Student: What chemical problem does this site on PhoP, the alkaline phosphatase synthesis transcriptional regulatory protein from unclassified Phycisphaerae, pose for a binder?

The target sequence is: MKRILICDDERHVIEGLRFLLRGPERVIVTAADGVEGQQRFTDQTPDLLITDVMMPRMSGLELVAWVRRQPRLTGLPIVILTAKGQAQDAEAAQNMWGAVVMAKPFDPNQLRERVAAMLEGAPCAAAKSR

The starting 72-residue minibinder is: GATERDYRRFKRDFERAFKRAYDKYRRLSGLDPGEYDDPEEVLAAMPPDKTDAFEDEMAEEYQRLWNKYFGQ

Co-folded model of the target and the binder:
Amino acid sequence: MKRILICDDERHVIEGLRFLLRGPERVIVTAADGVEGQQRFTDQTPDLLITDVMMPRMSGLELVAWVRRQPRLTGLPIVILTAKGQAQDAEAAQNMWGAVVMAKPFDPNQLRERVAAMLEGAPCAAAKSR
Amino acid sequence: GATERDYRRFKRDFERAFKRAYDKYRRLSGLDPGEYDDPEEVLAAMPPDKTDAFEDEMAEEYQRLWNKYFGQ
Repeated sequence: MKRILICDDERHVIEGLRFLLRGPERVIVTAADGVEGQQRFTDQTPDLLITDVMMPRMSGLELVAWVRRQPRLTGLPIVILTAKGQAQDAEAAQNMWGAVVMAKPFDPNQLRERVAAMLEGAPCAAAKSR
Repeated sequence: GATERDYRRFKRDFERAFKRAYDKYRRLSGLDPGEYDDPEEVLAAMPPDKTDAFEDEMAEEYQRLWNKYFGQ
């Protein structure tokens, strides 16, 4: 059972991710800002964090920094969702904190493939066409 | 590259699709919105089979709208 935490202040983004990523081996938890996201971490550590960059009270970049300051969480997979005009902030977080960056609106198939790979802990060994 | 206009249209259409599917499955579940304080309470009251169908429909709508505005 894998726990996915989704943090975004835009309802349609949260709902889109929830609908696209639902599955029998997954529990999806949501937060509307970084403070709520931090609380979800305190309640139960997720297996994957997906967060927007800009959120009220605590930004996604601040949340990622907080997560990474905890040595036990250095290996936690993190996806940062970017909108046009936020790429520089997200790219800095990728370089500093080792997070994956995906643009909004996300390609449904690319999203599903990336999340599956991150939850399994390894890329598909058969990357060649079959 | 998606344009800002295409993103706004995608968001608008997805929100409309959400509203239509919500109303559809609320009615199929026999739920009266006037008996609840907000839509989240209505969603929580839906039977699991109706919630599953609603979520499947929304995933299909997301894919359709993504293809419409960003599929090349």

Tutor: The site mixes greasy and charged surfaces. The target's helices expose Phe19 and Leu20 near several arginines, beside a proline-containing stretch from Pro105 to Pro108. A binder has to cover nonpolar surface while accommodating those charges. Every structure and outcome here is a computational estimate, not a measurement. Each mutant is compared with the baseline, the best design so far.

Student: Binder Phe14 touches target His12, Gly16 and Phe19, while Tyr62 covers target Gly16, Leu20, Phe106 and Pro108. Binder Glu55 and Asp56 pair with target Arg22. Is F14Q+E55K+D56M+Y62F likely to reinforce the interaction?

Tutor: No, it is likely undermined severely, with no reliable pose. Losing an aromatic ring and two acids, with lysine now facing arginine, could all contribute.

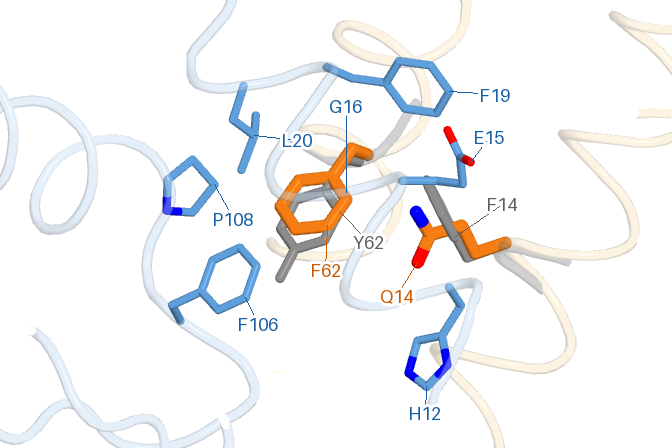
Y62F and F14Q are overlaid on the earlier pose near target Gly16, Phe19 and Phe106, with old side chains gray, new ones orange and target residues blue. In every panel, a dashed line is a polar contact in that particular model; a bond that most other predictions lack is treated as absent in the text.

Student: Besides Phe14, the binder sets Lys11 against target His12, Asp52 against Arg22 and Met58 against Phe19. Does K11A+F14Y+D52N+M58F disrupt association?

Tutor: Yes, the prediction is heavy disruption, without a credible complex. Larger rings may crowd target Phe19, and asparagine cannot form a salt bridge.

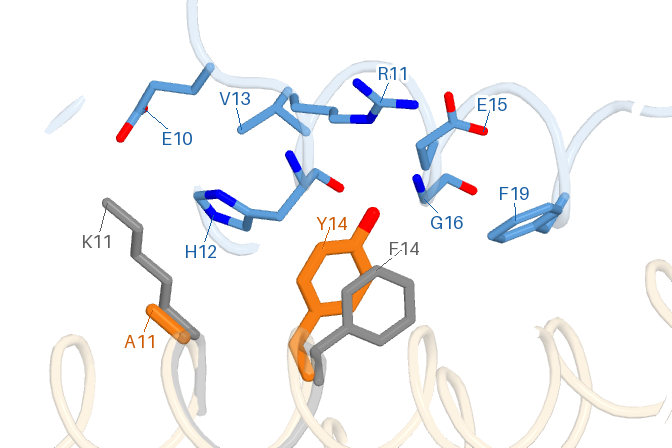
F14Y and K11A are overlaid on the earlier pose beside target His12, Gly16 and Phe19.

Student: Binder Leu43 has no steady contact, unlike Tyr62. Does L43R+Y62F make a better or worse binder?

Tutor: A far worse one, as modelled, with no dependable placement. The tyrosine hydroxyl may matter, or the target's arginines may repel the added arginine.

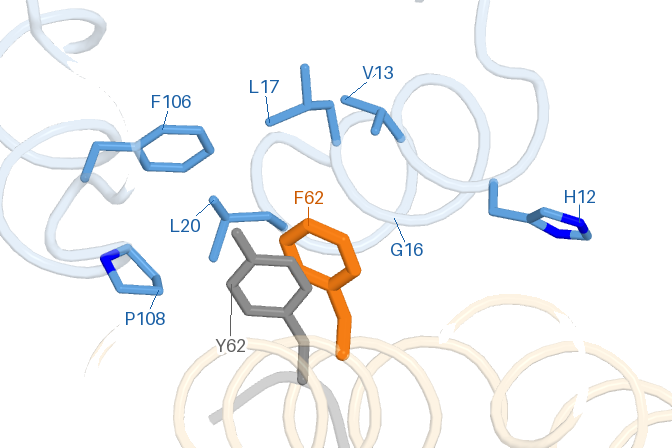
Y62F is shown with target Gly16, Leu20, Phe106 and Pro108.

Student: Binder Ala59, like Phe14, touches target Phe19. Is F14K+A59L a good or bad idea?

Tutor: Bad: predicted binding drops sharply and the pose becomes uncertain. A charge probably suits the ring's nonpolar seat poorly, and leucine may add crowding.

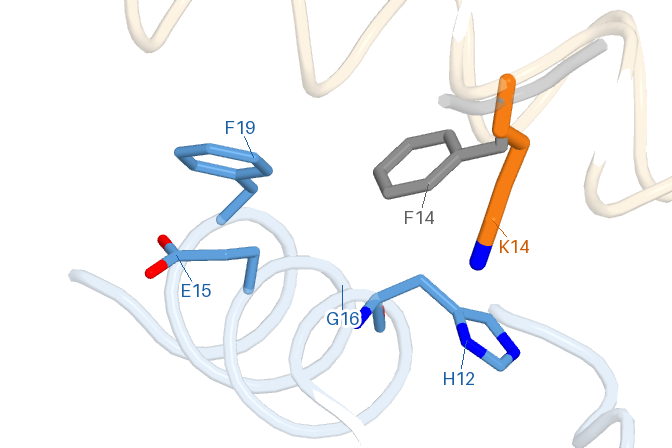
F14K is overlaid on the earlier pose near target His12, Gly16 and Phe19.

Student: Binder Phe10 makes no lasting contact, and Met58 rests on target Phe19. How would affinity compare with F10V+M58V?

Tutor: Expected affinity is much lower, and no convincing pose emerges. Valine is short and favors helices less, so both reach and the binder's fold may suffer.

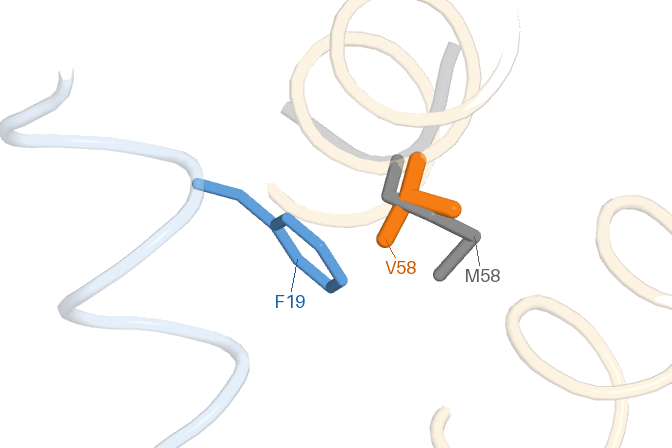
M58V is overlaid on the earlier pose beside target Phe19.

Student: Binder Lys11 leans on target His12, and Leu43 has no stable partner. Would K11V+L43D strengthen the interaction?

Tutor: No, it is likely left as is, and the baseline stays. Valine still touches target His12, suggesting that contact needs no positive charge. The aspartate finds no steady partner.

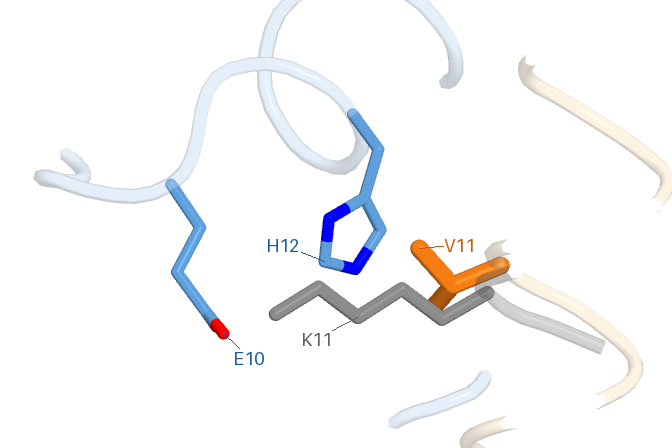
K11V is shown with target Glu10 and His12.

Student: Binder Phe18 lies against target Glu15 and Phe19, and Gln63 against Pro108. Does F18I+Q63E disrupt association?

Tutor: No, association is predicted to improve, and both mutations enter the baseline. Binder Ile18 keeps target Phe19, while Glu63 adds a salt bridge to target Arg112. Binder Trp66 also gains a hydrogen bond to the backbone of target Pro105. The gain may reflect charge pairing, repacking or both.

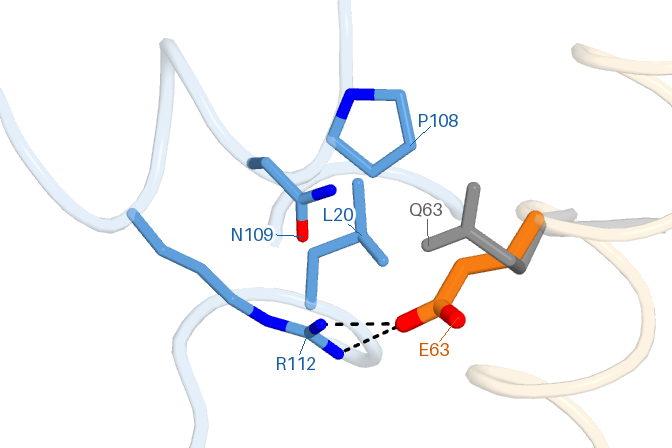
Q63E is shown with target Leu20, Pro108 and Arg112.

Student: Binder Tyr22 has no steady contact, while Glu40 and Leu43 now only graze target Arg11 and Arg18, respectively. Binder Trp66 covers target Pro105 through Pro108, hydrogen bonding to the backbone. Is Y22L+E40D+L43E+W66Y better or worse?

Tutor: Better, by prediction, and all four mutations carry forward. Binder Asp40 pairs with target Arg11, and Glu43 with Arg18, despite nearing the target's Glu15. Binder Tyr66 keeps the packing without those hydrogen bonds, and Leu22 has no steady contact. The salt bridges plausibly help, but no mutation is isolated.

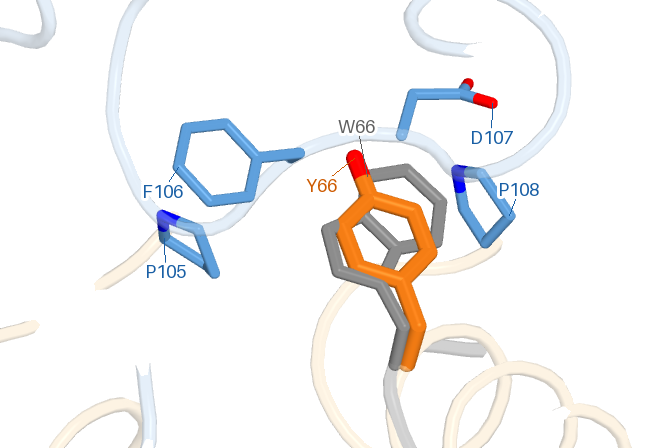
W66Y is shown against target Pro105, Phe106, Asp107 and Pro108.

Student: Binder Phe54 and Glu55 both touch target Phe19, and Glu55 now pairs with target Arg18 and Arg22. Is F54V+E55M a good idea?

Tutor: No, computed binding falls steeply. Binder Val54 and Ile18 lose target Phe19. Methionine lies against that ring and both arginines but cannot balance their charge, so packing and electrostatics probably both suffer.

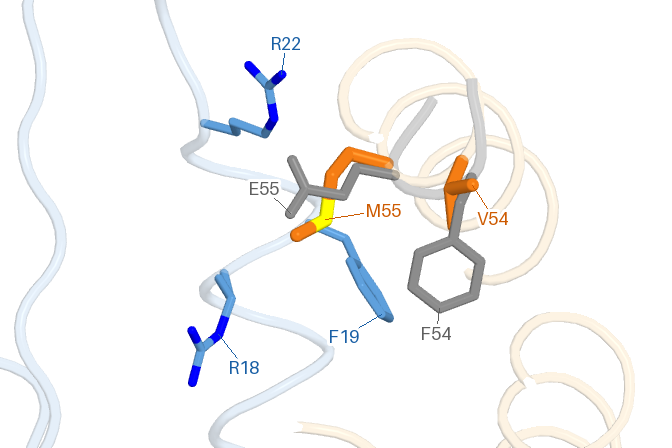
E55M and F54V are shown with target Arg18, Phe19 and Arg22.

Student: Binder Asp40 pairs with target Arg11, and Glu63 with Arg112. Imagine restoring the originals with D40E+E63Q. How does affinity compare?

Tutor: Predicted affinity is roughly unchanged, so the baseline stands. Binder Glu40 still pairs with target Arg11, while Gln63 keeps target Pro108 but loses the salt bridge. That bridge therefore looks dispensable here, which cautions against crediting it for the earlier gain.

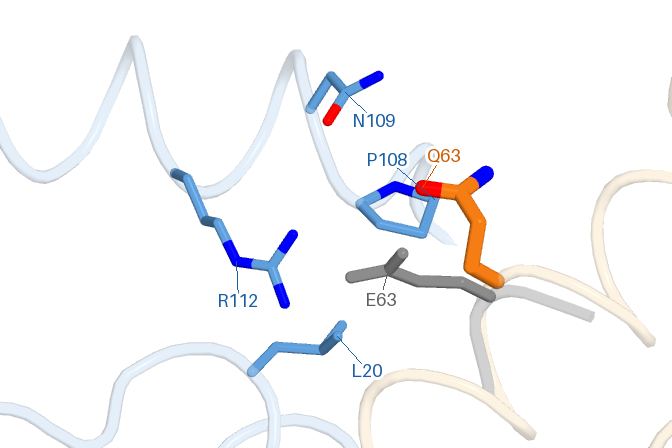
E63Q is shown with target Leu20, Pro108 and Arg112.

Student: The backbone of binder Ala2 hydrogen bonds to target Lys84. Binder Tyr7 hydrogen bonds to target His12 and touches Pro105. Is A2P+Y7K likely to reinforce binding?

Tutor: Yes, likely reinforced, and this becomes the baseline. Both hydrogen bonds go, and both new residues rest on target Pro105. Proline may add nonpolar contact and stiffen the binder's tip, though the contacts don't fully explain the gain.

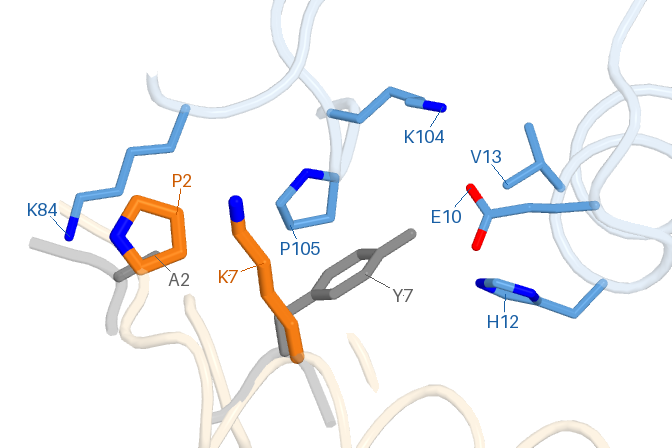
Y7K and A2P are shown near target His12, Lys84 and Pro105.

Student: Binder Ile18 touches target Glu15 and Phe19, and Ala59 touches Phe19 too. Does I18M+A59L disrupt association?

Tutor: Yes, modelled association weakens. Binder Met18 additionally reaches target His12, while Leu59 meets target Leu20 instead of Phe19. The larger side chains may disturb a close fit.

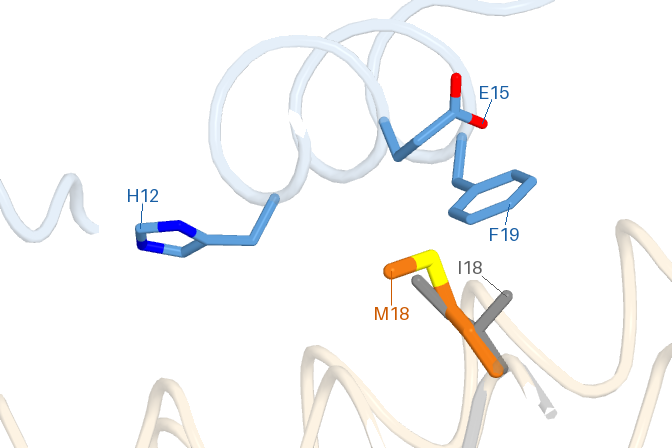
I18M is shown with target His12, Glu15 and Phe19.

Student: Binder Lys11 touches target His12, Ile18 and Phe54 flank target Phe19, and Tyr66 spans target Pro105 through Pro108. Is K11F+I18L+F54Y+Y66L better or worse?

Tutor: Far worse in the prediction, which yields no trustworthy pose. Leucine lacks a flat face to lay against the prolines, but any of the mutations could be responsible.

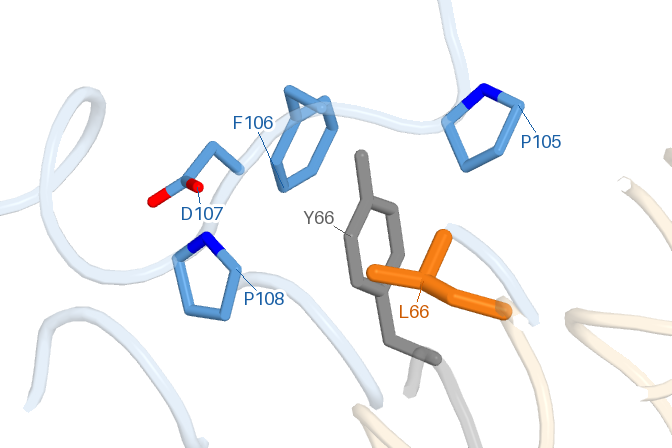
Y66L is shown with target Pro105, Phe106, Asp107 and Pro108.

Student: Neither binder Glu35 nor Asp49 touches the target consistently. Is E35D+D49E a good or bad idea?

Tutor: Neither, really: predicted binding holds steady, as does the baseline. Both residues keep their charge and stay out of steady contact, which probably explains it.

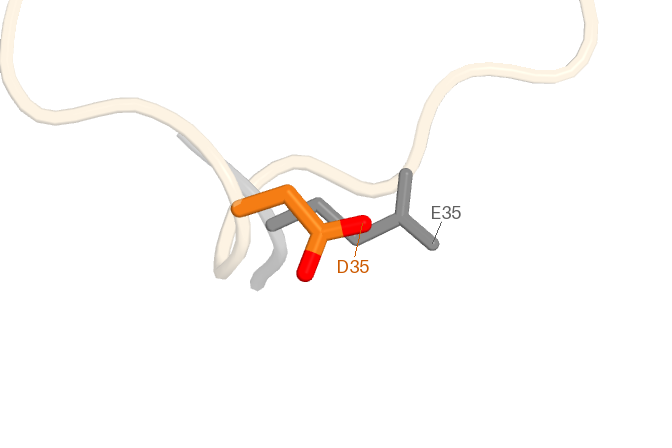
E35D is shown, with no target residue near enough to draw.

Student: Binder Glu43 and Glu55 pair with target Arg18, and Ala59 touches target Phe19. Binder Tyr62 now also hydrogen bonds to the backbone of target Phe106. How would affinity compare with E43Y+E55K+A59F+Y62M?

Tutor: It is expected to be far lower, with no settled pose. Removing acids, reversing a charge, enlarging the alanine and losing the tyrosine ring are all plausible causes.

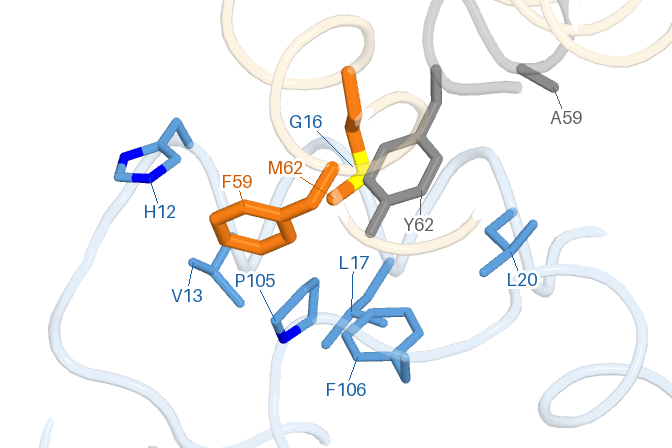
Y62M and A59F are shown near target Gly16, Leu20 and Phe106.

Student: Binder Phe54 rests on target Phe19, and Phe70 on Pro105. Would F54H+F70Y reinforce the interaction?

Tutor: No, it is likely weakened greatly. Binder Tyr70 keeps target Pro105, though Pro2 loses it, and His54 only brushes target Phe19. The smaller, more polar histidine is the likelier cause, since F54V also lost that packing.

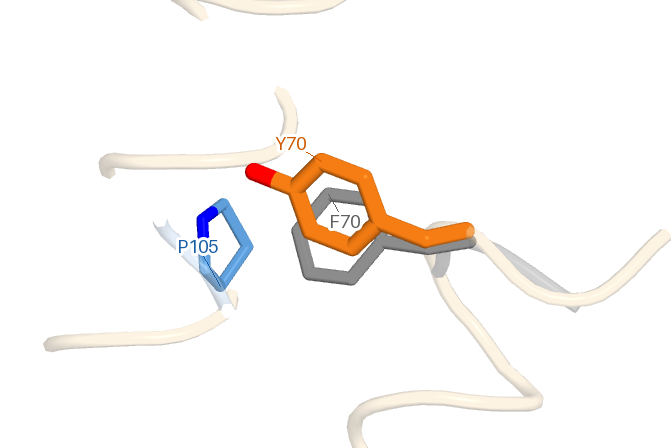
F70Y is shown against target Pro105.

Student: Binder Glu4 has no steady contact, while Tyr62 links target Gly16 and Leu20 with Phe106 and Pro108. Does E4W+Y62M disrupt association?

Tutor: Yes, severely, according to the prediction. The tryptophan finds no partner. Methionine keeps target Gly16 and Leu20 but loses Phe106, Pro108 and the hydrogen bond. Every mutant replacing binder Tyr62 fares badly, suggesting that both ring and hydroxyl matter, although it is never changed alone.

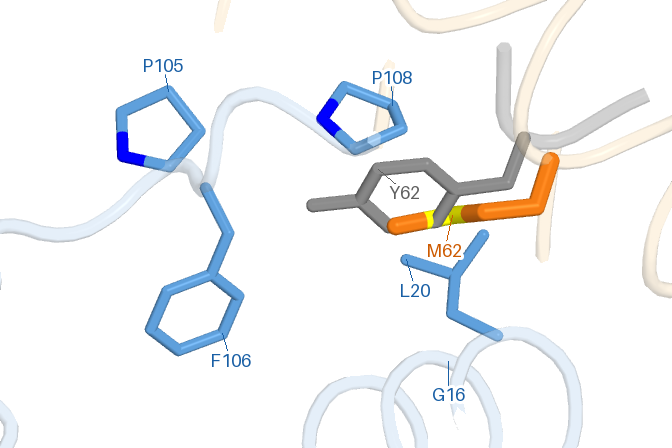
Y62M is shown with target Gly16, Leu20, Phe106 and Pro108.

Student: Binder Phe14 now covers target Glu15, Gly16 and Phe19, and Glu63 meets target Pro108 and Arg112. Is F14L+E63S better or worse?

Tutor: Worse, as computed. Binder Leu14 trades those contacts for target His12, and Ser63 only skims target Leu20, Pro108 and Arg112. Glycine has no side chain, so it probably leaves a hollow that phenylalanine fills better. Serine may also be too short.

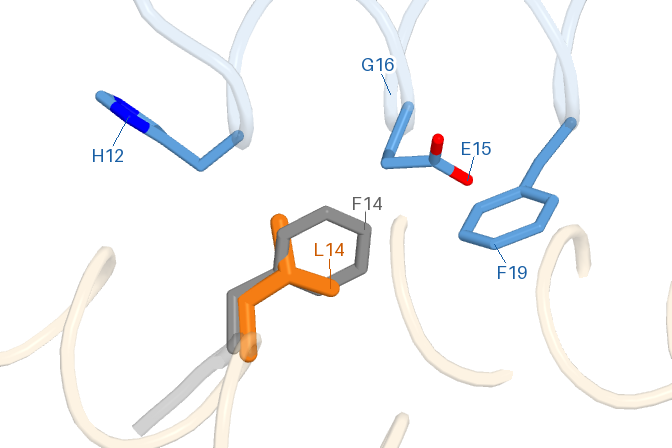
F14L is shown with target His12, Glu15, Gly16 and Phe19.

Student: Binder Lys11 touches target His12, and Glu63 pairs with target Arg112. Is K11E+E63F a good or bad idea?

Tutor: Bad, since predicted binding drops. Binder Glu11 keeps target His12, and Phe63 lies against target Leu20, Pro108 and Arg112. Binder Pro2 loses target Pro105, while Phe10 gains it. The lost salt bridge alone is a weak explanation, since glutamine was tolerated. The ring's bulk or the charge reversal may shift the fit.

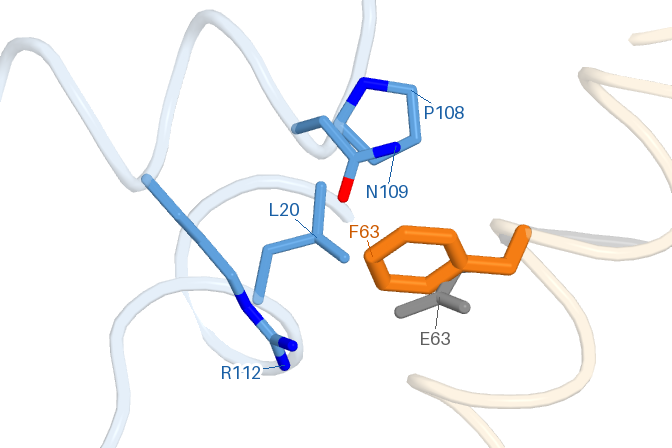
E63F is shown with target Leu20, Pro108 and Arg112.

Student: Which design is best overall?

Tutor: The baseline carrying A2P+Y7K+F18I+Y22L+E40D+L43E+Q63E+W66Y. It is predicted to bind far better than the start, with a confidently modelled interface.

Its sequence is: GPTERDKRRFKRDFERAIKRALDKYRRLSGLDPGEYDDPDEVEAAMPPDKTDAFEDEMAEEYERLYNKYFGQ

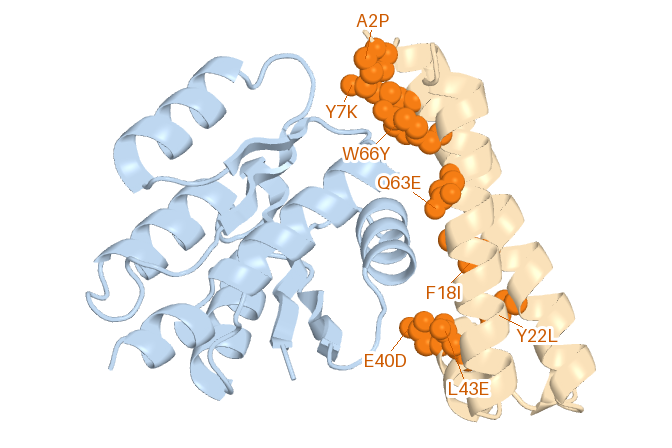
The final complex shows the target in pale blue and the binder in pale orange, with side chains that differ from the start as orange spheres.

Student: What does this target want from a binder?

Tutor: The predictions favor a close nonpolar fit around target Phe19, supplied by binder Phe14, Ile18, Phe54, Met58 and a small Ala59. They favor Tyr62 reaching from target Gly16 and Leu20 to the Phe106 backbone, an aromatic ring at binder position 66 along target Pro105 through Pro108, and binder Pro2, Lys7 and Phe70 against Pro105.

Around that core they favor acids: binder position 40 for target Arg11, Glu43 and Glu55 for Arg18, and Asp52, Glu55 and Asp56 for Arg22. Binder position 63 accepts glutamate or glutamine, and position 11 tolerated valine.

Because the mutations come in groups, individual assignments remain inferences. Still, the predictions argue against replacing binder Phe14, Phe54 or Tyr62, resizing Met58, enlarging Ala59, or putting positive charge opposite the target's arginines.